# Nanobody replacements against a Prevotella DUF4252 protein

Target, a DUF4252 domain-containing protein from Prevotella sp. oral taxon 376: MKTVMTIATLFLWWTMPSFAQKDLQIGQAFERFGRSKGCKLVVLNDAELKGYRLRVYKALTYKRLSGEVSEYLKADRKKARKIREVVAEGRITSGYYQMPSSQKGINRYILFANETDQSGALIYIEGTLESDDILKLCYGKR

Starting nanobody (VHH): QVQLVESGGGLVQAEGSLRLSCLVSGDVPILFIMGWYRQAPGKQREFVARIIIEDFIDYADSVRGRFTISKDNSKKTLYLQMGSLQPEDTAVYYCRLNLFGDYWGQGTQVTVSS

This is the structural model for those sequences.
């Protein structure tokens, strides 16, 4: 009888570290820093915010990590449609990006803002909403 | 166009209180990051307090426990309640909004007499 349990050796691919994130490097920022001291991570799946349906909403607020967060964003930014960027003193201090999406009818957005003391926020939004709808989500009506 | 208009500055005695307001006008997003900064004569502008998103609040160590930042989204207004004021708090106070644009108010003078 053949040993079909060559599969026991397949489970050794545990030494195949991969980023469990999809195609976006900022996924690693959320995973790595989401439980860090001085940080707060909010994750909503299949949620409604201010009348808009969101498949995924992730918001990371951080202290003393803007440089590290920006490194993850750097690769993703190269593939983005840059809706807005703010530059101060030669540095990009905030940005609003639309990422390519392979899922029909699904749009993906990255928003970030960094403060001079290396605090800031990184937001990922995925859903059917358009880029102008993202700005309306940022209105804070109660 | 987004405009920020501060009010509530003035002259106050040491140990007194003052409440600053910042009205956001225009058809633009209310807040990703809102905050207060200040600049004393001969000094660099410095961070005082901010709100990130809805409820992540941060204070400079020099004001923690004495100042309270808050907002009222229905009025598009950011507040800074300043208590136990000291002469070292004398500065021009600026409101700031950072969301896909870096917006500053013109500032309001706060003077704390000894």
């Amino acid at each position: 009888m053949k040993t079909v349990m060559t599969i026991a050796t397949l489970f050794l691919w545990w030494t195949m570290p991969s980023f469990a994130q999809k195609d976006l490097q900022i996924g690693q920022a959320f995973e790595r820093f989401g439980r860090s001291k001085g940080c707060k991570l909010v994750v909503l799946n299949d949620a409604e915010l201010k009348g808009y349906r969101l498949r995924v909403y992730k918001a990371l607020t951080y202290k003393r990590l803007s440089g590290e967060v920006s490194e993850y964003l750097k690769a993703d930014r190269k593939k983005a449609r840059k809706i807005r960027e703010v530059v101060a003193e030669g540095r990009i201090t905030s940005g609003y990006y639309q990422m390519p999406s392979s899922q029909k009818g699904i749009n993906r957005y990255i928003l970030f803002a960094n403060e001079t003391d290396q605090s800031g926020a990184l937001i990922y939004i995925e859903g059917t909403l358009e880029s102008d709808d993202i700005l309306k989500l940022c209105y804070g009506k109660r | 166009q987004v405009q920020l208009v501060e009010s509530g500055g003035g002259l106050v005695q040491a140990e007194g209180s003052l409440r600053l307001s910042c009205l956001v006008s225009g058809d633009v997003p209310i807040l990703f990051i809102m905050g207060w900064y200040r600049q004393a004569p001969g000094k660099q502008r410095e961070f005082v307090a901010r709100i990130i998103i809805e409820d992540f609040i941060d204070y400079a160590d020099s004001v923690r426990g004495r100042f309270t930042i808050s907002k009222d989204n229905s009025k598009k207004t950011l507040y800074l309640q300043m208590g136990s004021l000291q002469p070292e708090d004398t500065a021009v106070y600026y409101c700031r909004l950072n969301l896909f644009g870096d917006y500053w108010g013109q500032g309001t003078q706060v003077t704390v007499s000894s």

The site spanned several target strands and a helix. Its hydrophobic center included L111, A113, I123 and C138, with K40, K63, R84, E115 and D117 supplying charge around it. Numbering is sequential along each chain and follows no antibody scheme.

All structures and binding effects here were computed, and however plausible, none was measured. At each step, a script made replacements in the parent sequence, meaning the best design up to that point.

## Step 1: F56S

F56, in the binder's CDR2, lay against target K40, T61 and K63. Serine here was predicted to diminish binding. The variant could not be placed reliably, but removing the ring probably left that patch uncovered, with nothing to compensate.

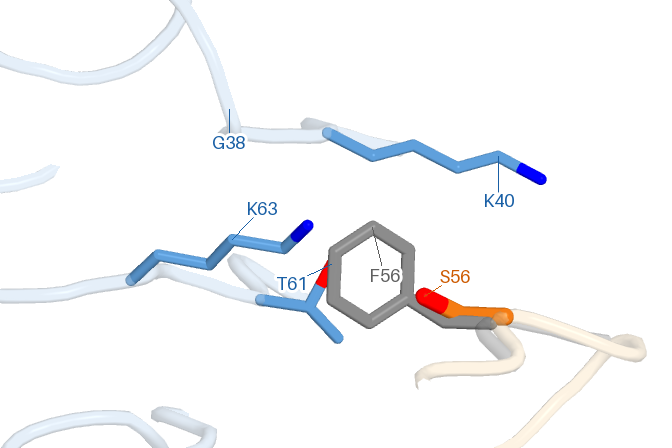
F56S overlaid on the parent's pose near target K40, T61 and K63, with the old side chain gray, the new one orange and target residues blue. Only one of the repeated predictions is pictured each time, with dashes for its possible hydrogen bonds; the text follows the consensus of the predictions, so the two can differ.

## Step 2: P29Y and I52V

Binder P29 in CDR1 touched target L135 and C138, while I52 in CDR2 touched T61 and G120. The double variant was expected to be a weaker binder. Its pose was uncertain, and either the bulky tyrosine or the shorter valine could have been responsible.

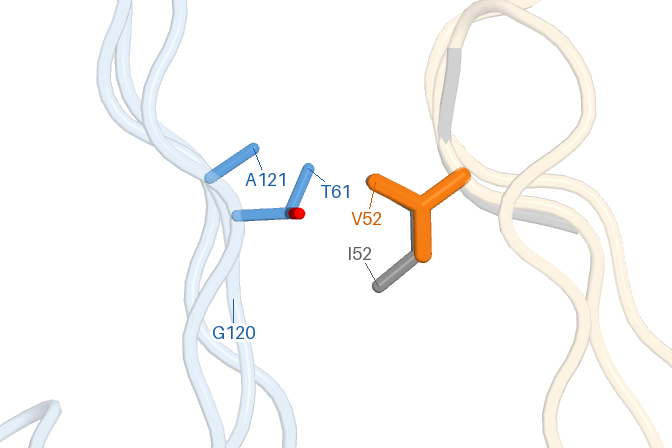
I52V superimposed on the parent's pose beside target T61, G120 and A121.

## Step 3: I30V and G101H

In CDR1, I30 grazed target C138 and Y139; in CDR3, G101 grazed V86 and S94. Together the replacements were predicted to be highly damaging. No dependable pose emerged, and such slight original contacts did not explain the large effect.

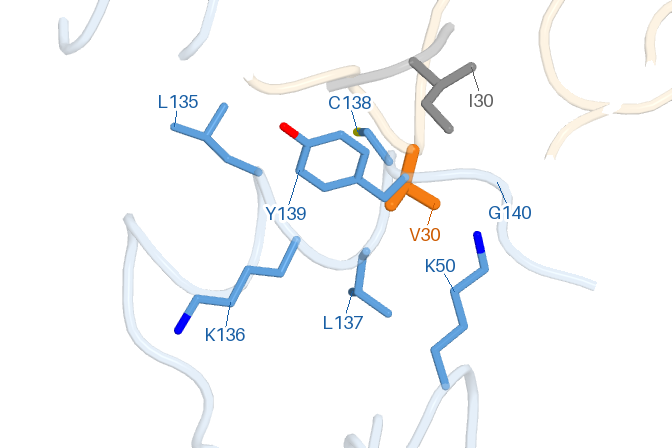
I30V laid onto the parent's pose near target L137, C138 and Y139.

## Step 4: N98K

N98 in CDR3 formed a hydrogen bond with target E115. Lysine was expected to hurt. Its contacts could not be assigned with confidence, but in this parent the longer side chain may have fitted poorly, despite a charge complementary to the glutamate.

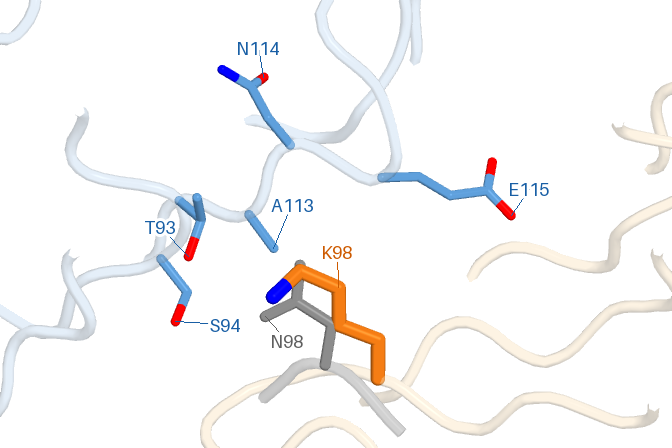
N98K beside target T93, N114 and E115.

## Step 5: R50D

R50 in CDR2 made salt bridges with target E115 and D117 and a hydrogen bond with S119. With aspartate, the nanobody was predicted to bind far worse. There was no trustworthy pose, but reversing the charge likely turned attraction to two acidic residues into repulsion.

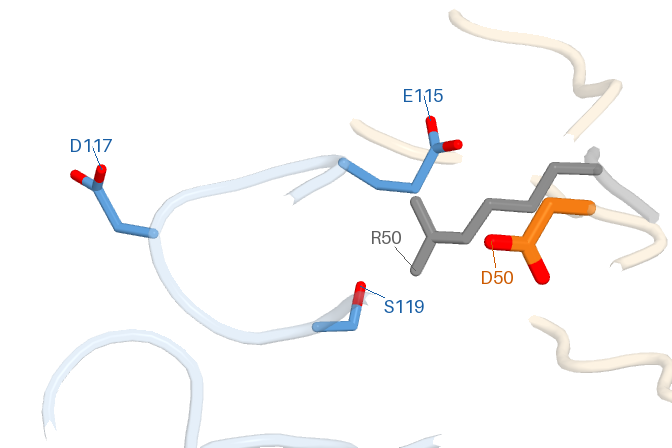
R50D with target E115, D117 and S119.

## Step 6: I53T and D102V

I53 in CDR2 rested on target T61 and I123, whereas binder D102 had no consistent partner. The pair was predicted to diminish binding sharply. The pose was unresolved. Polar threonine may have suited the hydrophobic surface poorly, though its effect was not separated from that of D102V.

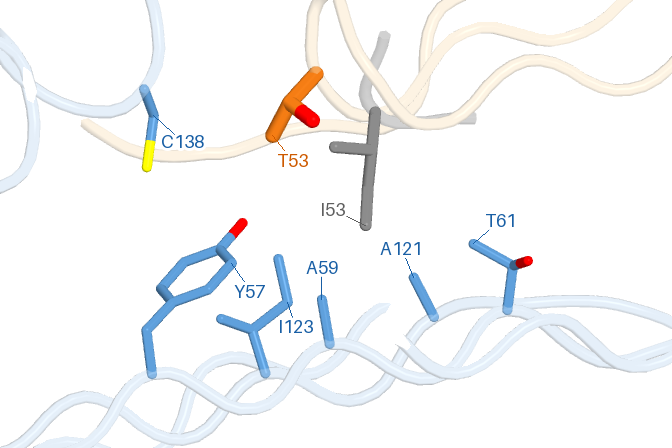
I53T among target T61, A121 and I123.

## Step 7: F100S

The ring of F100 in CDR3 sat among target R84, G95, Y96, L111, L135 and C138. The serine variant was expected to be a weaker binder, so the starting design remained the parent sequence. No reliable placement was found; serine was probably too small and polar for this largely nonpolar pocket.

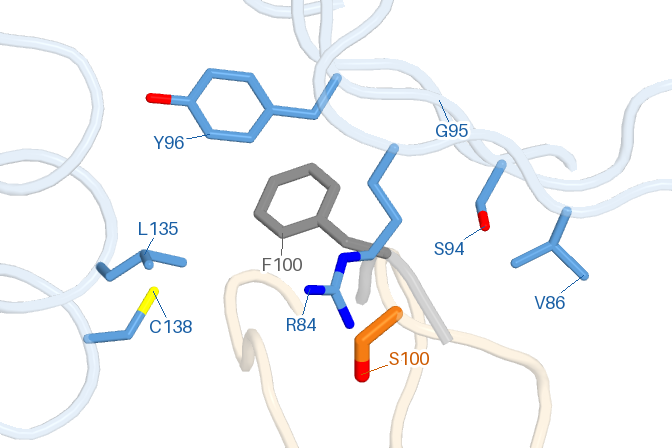
F100S with target R84, G95, Y96, L135 and C138.

## Step 8: V28I and L99S

V28 in CDR1 had no lasting contact with the target, and L99 in CDR3 touched target C138. These replacements were predicted to boost binding, and both entered the parent sequence.

Binder I28 made a backbone-to-backbone hydrogen bond with target Y139, and binder I30 gained another with L137. Binder L31 settled against target L111 and F112, while S99 had no steady partner and F100 lost target L135. Better seating of CDR1 along the helix plausibly explained the gain, although neither replacement was tested alone.

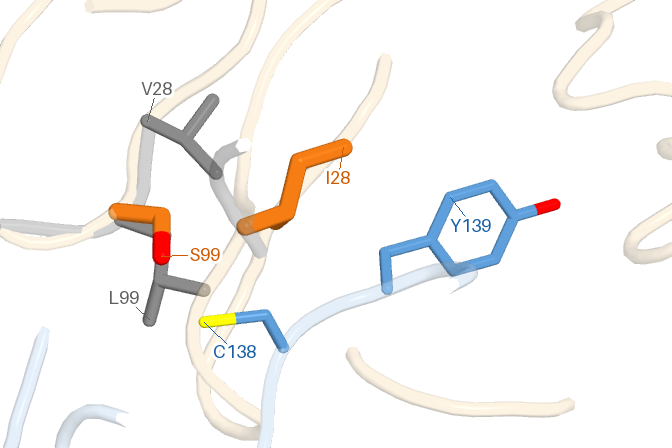
V28I and L99S near target C138 and Y139, with the old binder laid onto the new pose.

## Step 9: N98K

In the updated parent, binder N98 hydrogen-bonded to target E115 and the backbone of N114. This time lysine was predicted to be advantageous, and it was kept. K98 lay against target T93 and formed a hydrogen bond with it. Only V28I and L99S distinguished this step from step 4, so they presumably altered the room or orientation available to the lysine.

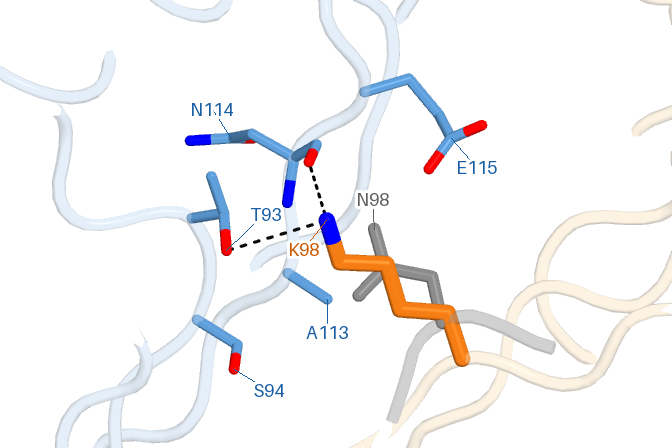
N98K with target T93, S94, N114 and E115.

## Step 10: E54L

E54 in CDR2 made no regular contact with the target. Leucine was expected to hurt badly. L54 lodged against target L49, Y57, I125 and L137, and the pose shifted. Binder I30 left L49 and L137 for Y96 and L135, losing its backbone hydrogen bond. The new leucine apparently competed for the patch that CDR1 had occupied.

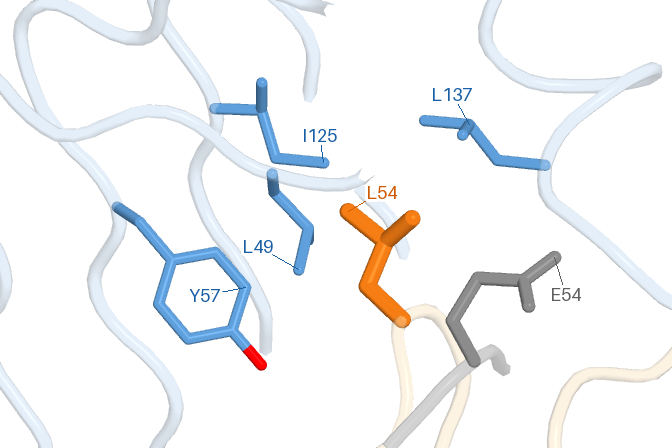
E54L among target L49, Y57, I125 and L137, with the old binder overlaid on the new pose.

## Step 11: F100L

Binder F100 now contacted target G95, Y96, L111, C138 and Y139. The leucine variant was predicted to bind better and became the parent sequence. L100 retained all these partners except L111, so the contacts alone did not explain the gain. Taken with F100S, this suggested that the pocket needed hydrophobic bulk but no aromatic ring.

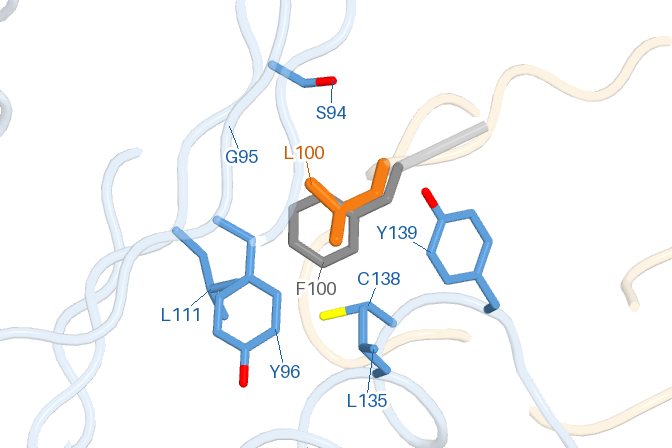
F100L amid target G95, Y96, L111, C138 and Y139.

## Step 12: E54L and F56S

Binder E54 still lacked a steady partner, while F56 covered target G38, C39, K40, T61, Y62 and K63. The combination was expected to be a stronger binder, and both replacements were carried forward, although each had fared worse alone in an earlier parent.

L54 now lay on target K40, L41, V42, A59 and T61, and S56 touched only T61. The backbones of binder L54 and D55 hydrogen-bonded to target K40, and that of I57 to K63. In exchange, binder D55 lost its salt bridge with K40, and R50 lost its bonds to target D117 and S119. Removing the ring probably freed the strand surface for leucine, which in turn made up for the missing ring.

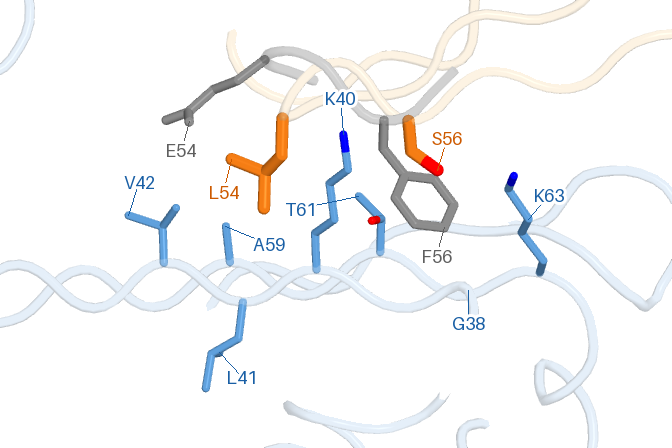
F56S and E54L beside target K40, V42, A59, T61 and K63.

## Step 13: R50Y and I53L

Binder R50 formed a salt bridge with target E115 and touched S119, while I53 met target T61, A121 and I123. Replacing both was predicted to be severely damaging. L53 kept the same partners, but Y50 merely touched E115. Binder I33 lost target N114, and L54 lost L41 and A59. The missing salt bridge was a likely cause, though leucine's different branching may have contributed.

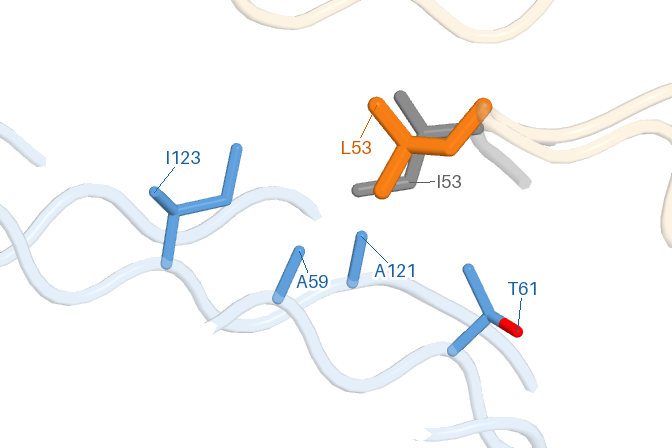
I53L with target A59, T61, A121 and I123.

## Step 14: I57W

I57 in CDR2 reached target K63 through a backbone hydrogen bond. Tryptophan was predicted to be tolerated, with binding about unchanged, and was not adopted. The bond persisted, as might be expected of one made by the backbone. Binder S56 gained a hydrogen bond to target T61, and R50 regained its salt bridge with D117, but binder D58 also approached that aspartate, perhaps cancelling the benefit.

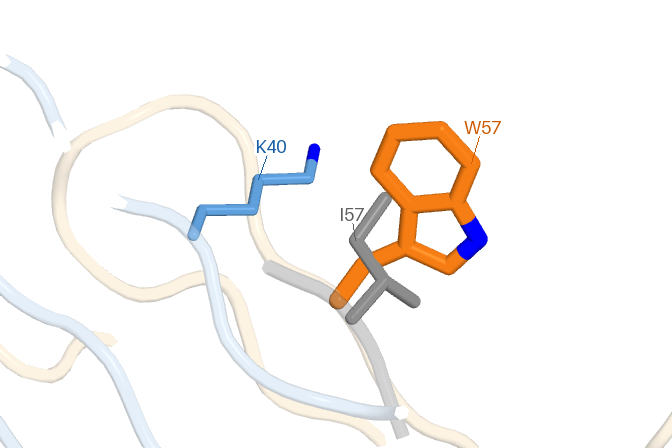
I57W near target K40.

## Step 15: I30V and K98L

Binder I30 lay on target L49 and L137, sharing a backbone hydrogen bond with the latter. Binder K98 hydrogen-bonded to target T93 and touched N114. The variant was predicted to bind much worse. Its placement was doubtful, but valine may have underfilled the hydrophobic patch, and leucine's side chain could not donate a hydrogen bond. Either could have mattered.

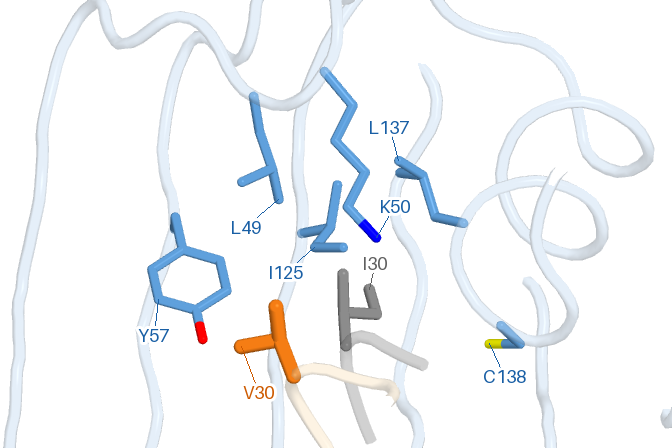
I30V overlaid on the parent's pose near target L49, I125 and L137.

## Step 16: P29L and G101D

Binder P29 touched target C138, and G101 only brushed target V86 and Y139. The two replacements were expected to hurt.

L29 contacted target K50 and L137, with a backbone hydrogen bond to L137. D101 formed a salt bridge with target R84 and a hydrogen bond with Y139. However, CDR1 rearranged: alongside some new packing, I28 lost its hydrogen bond to target K50, I30 lost L49 and L31 lost F112. Those losses may have outweighed the additions.

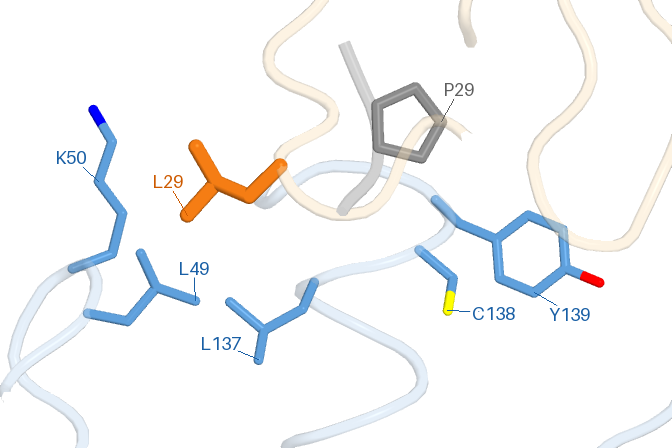
P29L beside target K50, L137 and C138.

## Step 17: I53R and G101F

Binder I53 sat against target T61, A121 and I123, while G101 scarcely reached target V86 and Y139. The result was expected to be a far weaker binder.

R53 traded that packing for a hydrogen bond to target Y57, and F101 leaned on V86 and Y139. A backbone hydrogen bond to target S94 passed from binder S99 to L100, which lost target L111, and binder S56 lost T61. Placing a charge on a largely nonpolar surface was plausibly costly, but the CDR3 changes could also have been responsible.

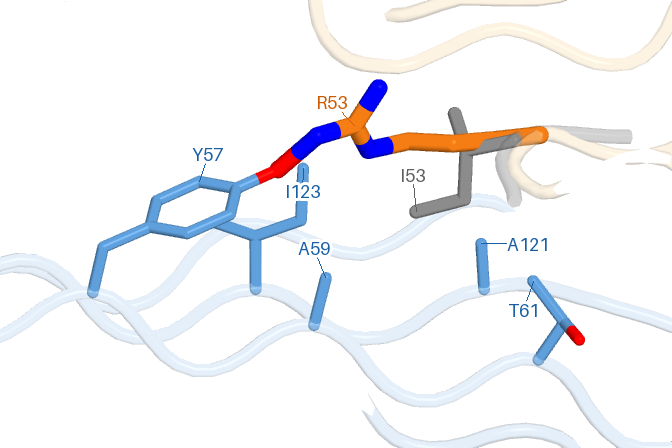
I53R among target Y57, T61, A121 and I123.

## Step 18: R96K

R96 in CDR3 formed a salt bridge with target E115. Lysine was predicted to leave binding essentially unchanged, and the parent sequence kept arginine. K96 preserved the bridge, and binder K98 gained a contact with target A113. Positive charge seemed to matter more here than which residue supplied it.

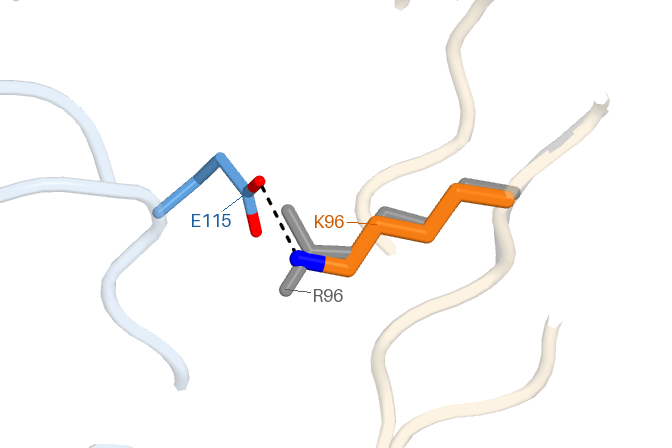
R96K next to target E115.

## The final design

The best design came from step 12 and carried V28I, E54L, F56S, N98K, L99S and F100L. It was predicted to bind far better than the starting nanobody, and its interface was modelled with confidence.

Final sequence: QVQLVESGGGLVQAEGSLRLSCLVSGDIPILFIMGWYRQAPGKQREFVARIIILDSIDYADSVRGRFTISKDNSKKTLYLQMGSLQPEDTAVYYCRLKSLGDYWGQGTQVTVSS

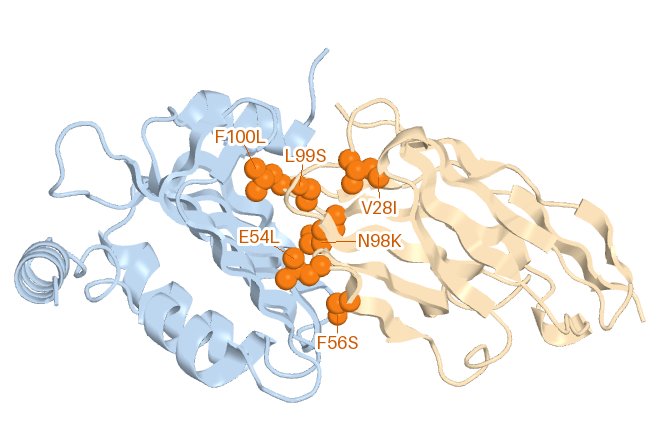
The final complex, with the target pale blue, the binder pale orange and side chains that differ from the start as orange spheres.

## What this target wants from a binder

The predictions favored hydrophobic packing from all three CDRs, supported by backbone hydrogen bonds. In CDR1, I30 covered target L49 and L137, L31 covered F112, A113 and I123, and the backbones of I28 and I30 secured the loop. In CDR2, aliphatic I52, I53 and L54 surrounded target T61, with L54 favored only alongside the small S56. In CDR3, position 100 favored leucine over phenylalanine, and phenylalanine over serine.

Around target E115, the predictions favored positive charge: arginine at binder position 50 and arginine or lysine at 96, with framework Y37 adding a hydrogen bond. Lysine at 98 was favored only once I28 and S99 were present. Position 57 accepted a much larger side chain.

The predictions argued against an acid at binder position 50, a small polar residue at 100, and changes that pulled I30 off target L49. They also suggested keeping binder P29, I30, I52, I53 and G101, though less certainly, because each was replaced only as part of a pair.